Scientist: The target is a PIN family toxin from a Roseomonas genomospecies 6 toxin-antitoxin system.

Target sequence: MMDQILIDACLTPRLVAVAKARGVDATHVSFMGRAREADWDLMPFILGNDYVFVTNNRKDFLKEYAKQEIHNGLIIVIPQGEREDQEKHFTAALDFIEPLDDLVNKLVEVLEDGSVRMRDWTKDDHDPDYVYEPPKPGR

Starting minibinder: QIIIKSPDELYDFADRDPDRAPEYARAYDRLNPAKGLGLANPPRRPPSPRRRRLKRALRRGLRPR

Predicted structure:
Amino acid sequence: MMDQILIDACLTPRLVAVAKARGVDATHVSFMGRAREADWDLMPFILGNDYVFVTNNRKDFLKEYAKQEIHNGLIIVIPQGEREDQEKHFTAALDFIEPLDDLVNKLVEVLEDGSVRMRDWTKDDHDPDYVYEPPKPGR
Amino acid sequence: QIIIKSPDELYDFADRDPDRAPEYARAYDRLNPAKGLGLANPPRRPPSPRRRRLKRALRRGLRPR
């Protein structure tokens, strides 16, 4: 059974509907009155409630999660876009994680080309030199 | 009183006015008590057995795996 998903303010609240249509529990920080909270205030809330967290804010949250010895999973939607693009990319993430038991200590990334990848990401198990480079256009 | 009749309206209102999104979520649940979404107050779920084991190891000073 998948844990609850919490969606960051930078993504549309409509992603809650995408999750619920697939039987996945989800909410959005705005519904909880936390749309304007700084990352360092939001992290204890995320960790204390064992949310799988979804954000487009890659740089800040990679840094925050690299401080944690244990967390319940981070999903980063790297591509920018409007609501329809966000729904498409979030659906790809949900398809990827559906067969998994949990996302404990995992980073899941939806890439610019629409593919999804996963790696370990914690204080003891991350690549401090990790830099995502998008695919070059024009093959 | 704000009247929100469907989840689509709820999400649209929250998109346009995130500061009032908790009010919108509660208004929707008031009109739909049998099918409330609980977005402002989601139920707490217990951690998975694997996560519980890792938290216990961490409290004892062991490396989590």

Where does the binder sit?

Colleague: Its first two helices and a long loop cover target residues R14, V16 and F31, while its third helix lies near D50 and I70. Every structure and outcome here is predicted, and none is measured.

Scientist: Take A21I/L39F/A40N. Binder A21 rests against target S30 and F31, and A40 grazes F31 and M32. Loop residue L39 meets target V16, T27 and F31, with a backbone hydrogen bond to T27.

Colleague: This mutant greatly underperforms the starting sequence in silico. It has no reliable pose, and although crowding around F31 is plausible, no single change can be blamed.

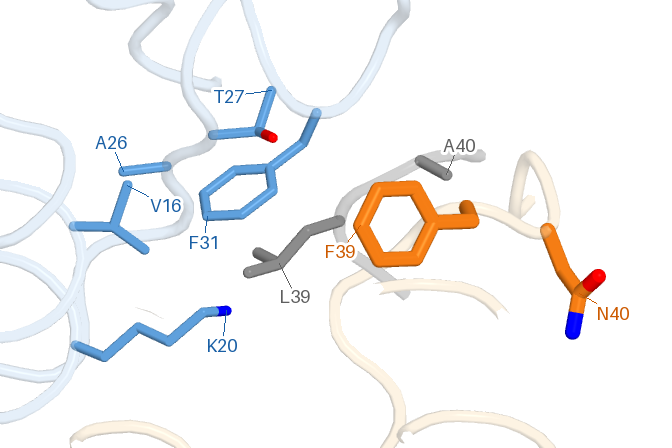
L39F/A40N overlaid on the earlier pose near V16, T27 and F31, with old side chains gray, new ones orange and target residues blue. Only one of the repeated predictions is pictured each time, with dashes for its possible hydrogen bonds; some don't hold up in repeat predictions, and the text doesn't count them.

Scientist: What about A25W/R45M/L54Y? Binder A25 brushes target F31, R45 forms a salt bridge with D25, and L54 leans on I70.

Colleague: It underperforms the parent sequence, our best so far, by a wide margin in silico. Its placement is uncertain; perhaps the aromatic rings are too bulky.

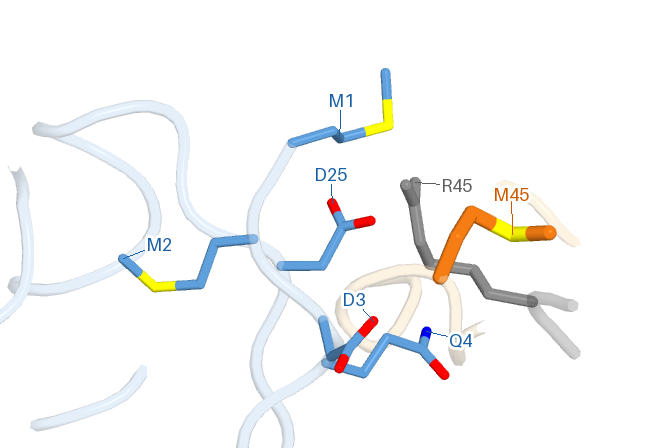
R45M overlaid on the earlier pose, near target Q4 and D25.

Scientist: And P22A, in the second helix, where proline touches target F31?

Colleague: The mutant matches the parent sequence in silico and is set aside. Alanine keeps that contact and adds a backbone hydrogen bond with target S30, probably through the amide hydrogen that proline lacks.

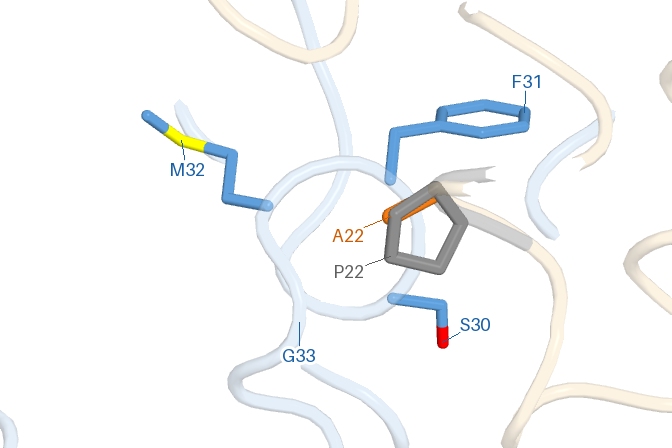
P22A beside target S30 and F31.

Scientist: Consider A21I/R51A/R60L. Binder A21 contacts target S30 and F31, R51 pairs with D50 and lies against I70 and N72, and R60 has no consistent partner.

Colleague: In silico it underperforms severely, with no trustworthy pose. A21I appears in another poor mutant, but trimming R51 could also remove useful packing.

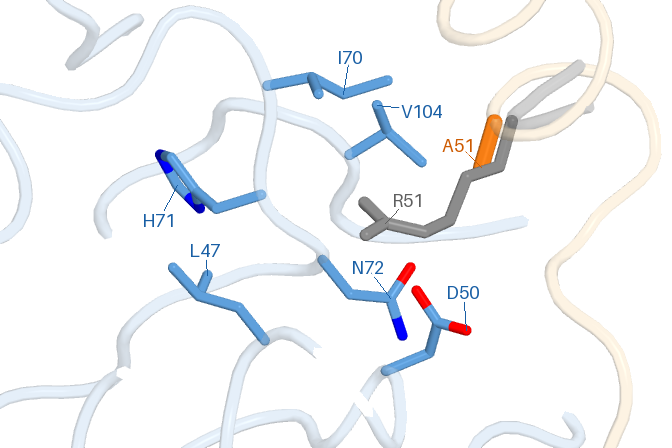
R51A near target D50, I70 and N72.

Scientist: How does L39H fare alone, replacing the leucine against target V16, T27 and F31?

Colleague: It underperforms in silico. Histidine retains F31 and the backbone bond to T27 and reaches target K20, but stops packing against V16 and T27. Binder D8 also loses its salt bridge to target R14. A polar ring probably suits this greasy patch less well.

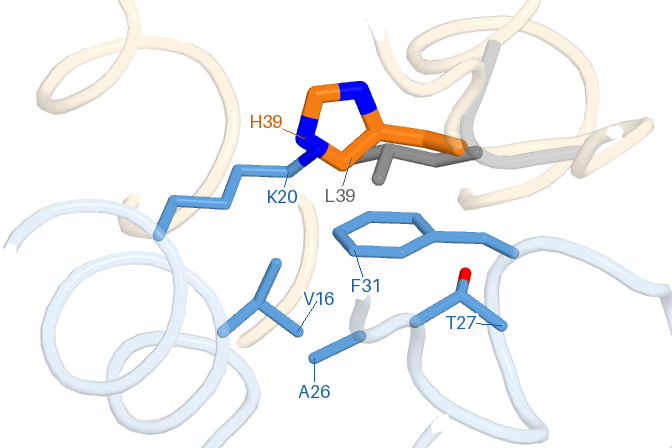
L39H among target V16, K20, T27 and F31.

Scientist: What of K55I? That third-helix lysine only skims target D50 and I70.

Colleague: The result is level in silico, so lysine stays. Isoleucine merely grazes I70, apparently adding little packing.

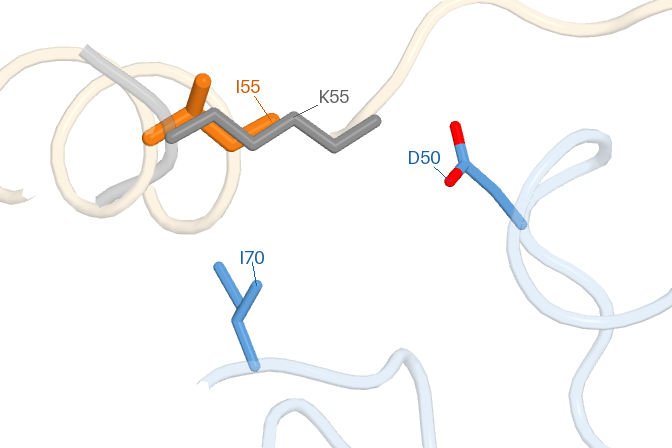
K55I near target D50 and I70.

Scientist: Suppose L39T replaces that leucine on target V16, T27 and F31.

Colleague: That mutant underperforms heavily in silico and cannot be placed reliably. Threonine is shorter, polar and branched near the backbone, so it likely cannot fill leucine's space.

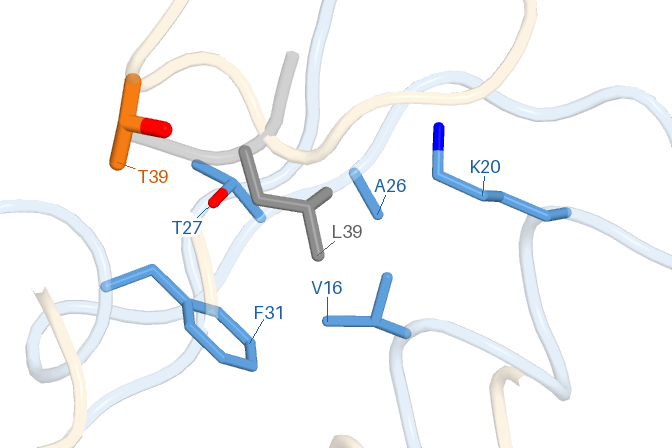
L39T overlaid on the earlier pose, near target V16, T27 and F31.

Scientist: And R45P, at the loop arginine that pairs with target D25?

Colleague: It ties with the parent sequence in silico and is not kept. Proline only brushes target Q4, suggesting that the salt bridge is dispensable.

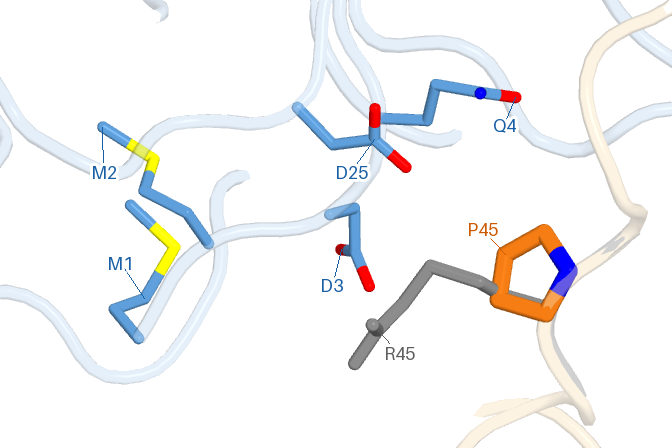
R45P near target Q4 and D25.

Scientist: Take Y11F/L39M/L58I. Binder Y11, in the first helix, covers target R14, V16, A17 and F31. L39 meets V16, T27 and F31, while L58 contacts E69 and I70.

Colleague: The combination underperforms sharply in silico, leaving no dependable pose. Altered shape at position 39 might explain it, but the missing tyrosine hydroxyl or new branching at 58 could matter too.

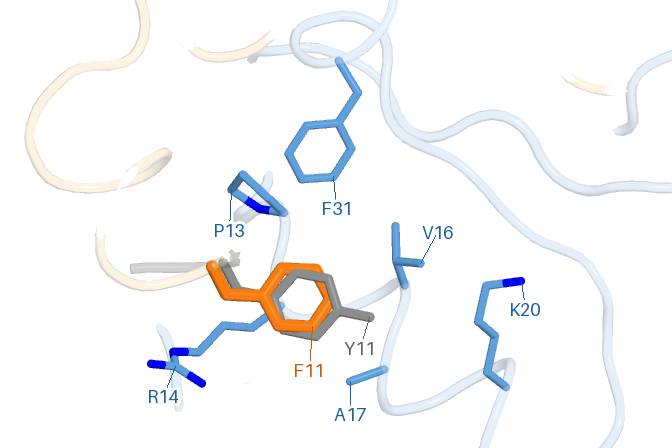
Y11F near target R14, V16, A17 and F31.

Scientist: What happens with D12E/A21K/R45E? Binder D12 pairs with target R14 and R83, A21 sits against S30 and F31, and R45 pairs with D25.

Colleague: In silico, it greatly underperforms the parent sequence. Without a credible pose, I can only suggest that lysine crowds F31 or that glutamate at 45 repels D25.

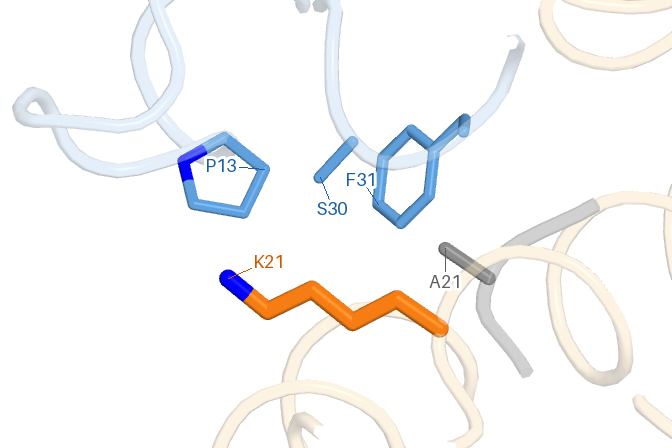
A21K near target P13, S30 and F31.

Scientist: How about R51L? The third-helix arginine lies against target D50, I70 and N72, forming a salt bridge with D50.

Colleague: This outperforms in silico and becomes the parent sequence. Leucine gives up the salt bridge, keeps those packing partners and adds target V104. A hydrophobic side chain seems to suit the space by I70 and V104 better than a charged one.

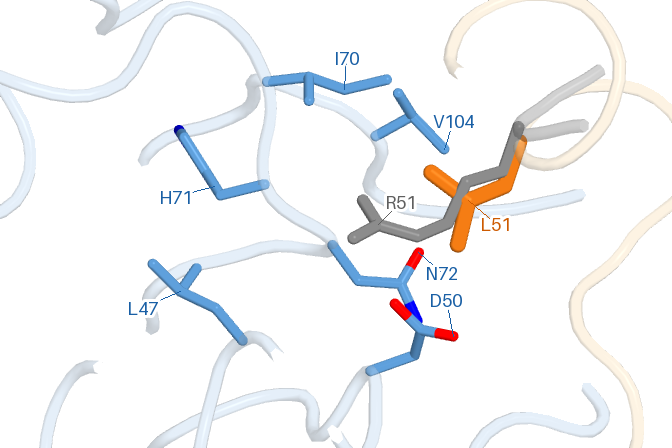
R51L among target D50, I70, N72 and V104.

Scientist: And P7E? This first-helix proline has no lasting target contact.

Colleague: Performance is about unchanged in silico, so it is not adopted. Glutamate forms a salt bridge with target K20, perhaps too exposed to water to contribute much.

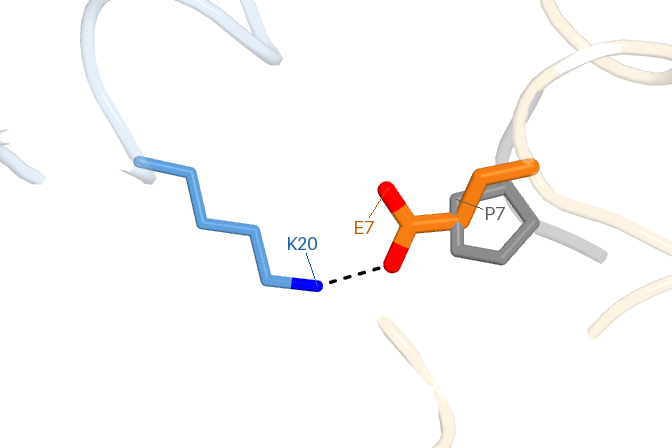
P7E beside target K20.

Scientist: What about G36A, at a loop glycine that also lacks a steady target partner?

Colleague: The mutant outperforms the parent sequence in silico, and G36A joins R51L. Alanine makes no steady contact either, so contacts do not explain the gain. It may stiffen the loop leading to binder L37 and L39.

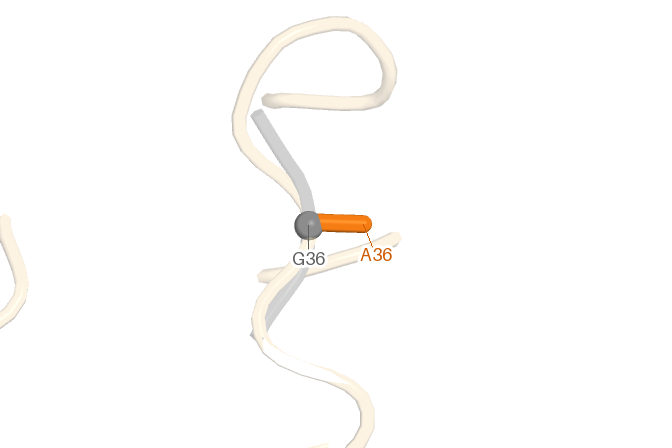
G36A, with no target residue close enough to show.

Scientist: Consider P22K, replacing the proline against target F31.

Colleague: It comes out even in silico, and proline remains. Lysine makes a backbone hydrogen bond with target S30 and lies along F31, M32 and G33, so broader contact need not mean improvement.

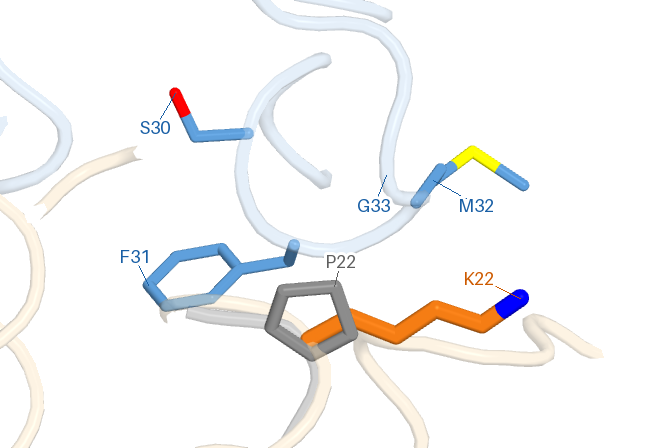
P22K beside target S30, F31, M32 and G33.

Scientist: How does P22A fare in this newer parent sequence, where proline still touches target F31?

Colleague: Again it is comparable in silico and is left out. Alanine keeps F31 and bonds to the S30 backbone. For both replacements, that bond may just offset the loss of proline's rigidity.

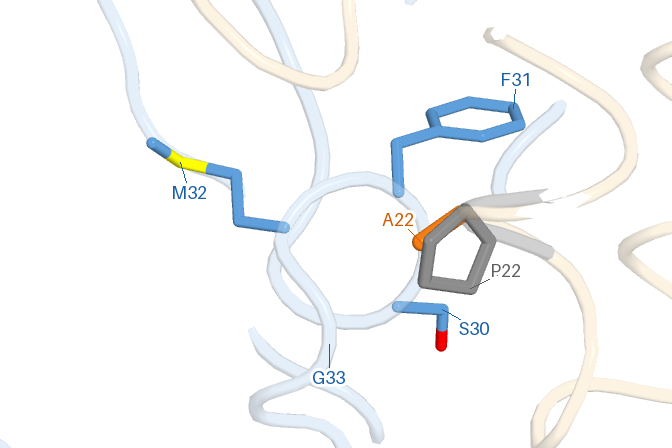
P22A near target S30 and F31.

Scientist: And P7E/D15E/L31H? Binder P7 and L31 have no regular target partners, while first-helix D15 touches target P13 and pairs with R83.

Colleague: Together they outperform the parent sequence in silico and are carried forward. E15 keeps both partners and adds a hydrogen bond to target T12, while E7 and H31 make no steady contact. Binder D8 gains a backbone hydrogen bond to target R14, and target P13 now meets Y11 instead of A14. Glutamate's longer reach at 15 may help, but no mutant isolates it.

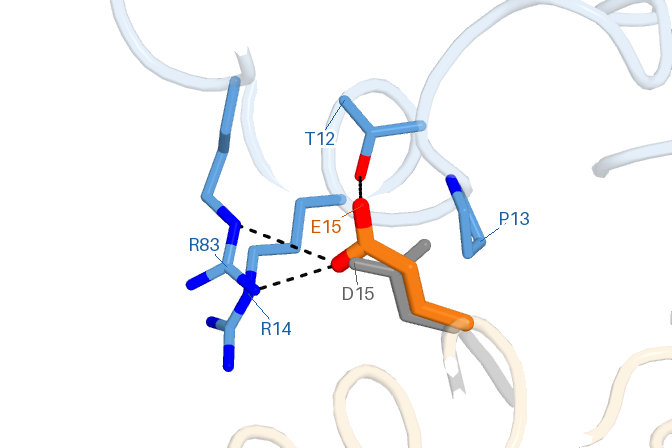
D15E among target T12, P13, R14 and R83.

Scientist: Which design is best overall?

Colleague: The one carrying P7E/D15E/L31H/G36A/R51L. It far outperforms the start in silico, with a confidently predicted interface.

Final sequence: QIIIKSEDELYDFAERDPDRAPEYARAYDRHNPAKALGLANPPRRPPSPRLRRLKRALRRGLRPR

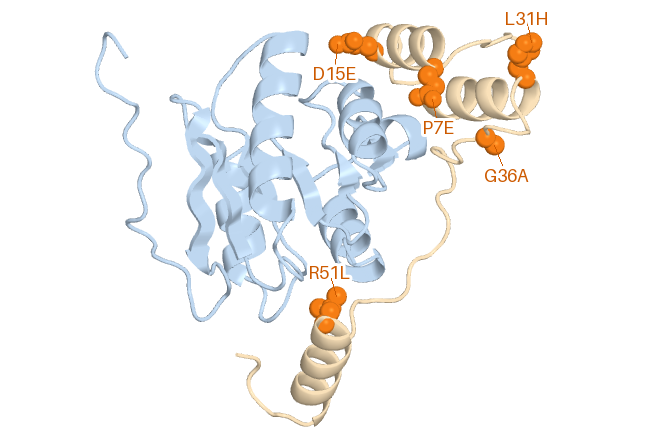
The final complex, with the target pale blue, the binder pale orange and side chains that differ from the start as orange spheres.

Scientist: So what does this target want from a binder?

Colleague: The predictions favor hydrophobic cover for target V16 and F31, supplied by binder Y11 and L39, with L10, A14, A21, P22 and A25 also around F31. Alongside, acidic binder residues at 8, 12 and 15 meet target R14 and R83, and D19 meets R36. They also favor leucine at binder position 51, against target I70 and V104, and alanine at loop position 36.

Avoid histidine or threonine at binder position 39. Be cautious about enlarging A21, though that evidence comes only from combined changes. Positions 22, 45 and 55 tolerate the single changes tried, and an extra salt bridge or hydrogen bond alone does not guarantee better predicted binding.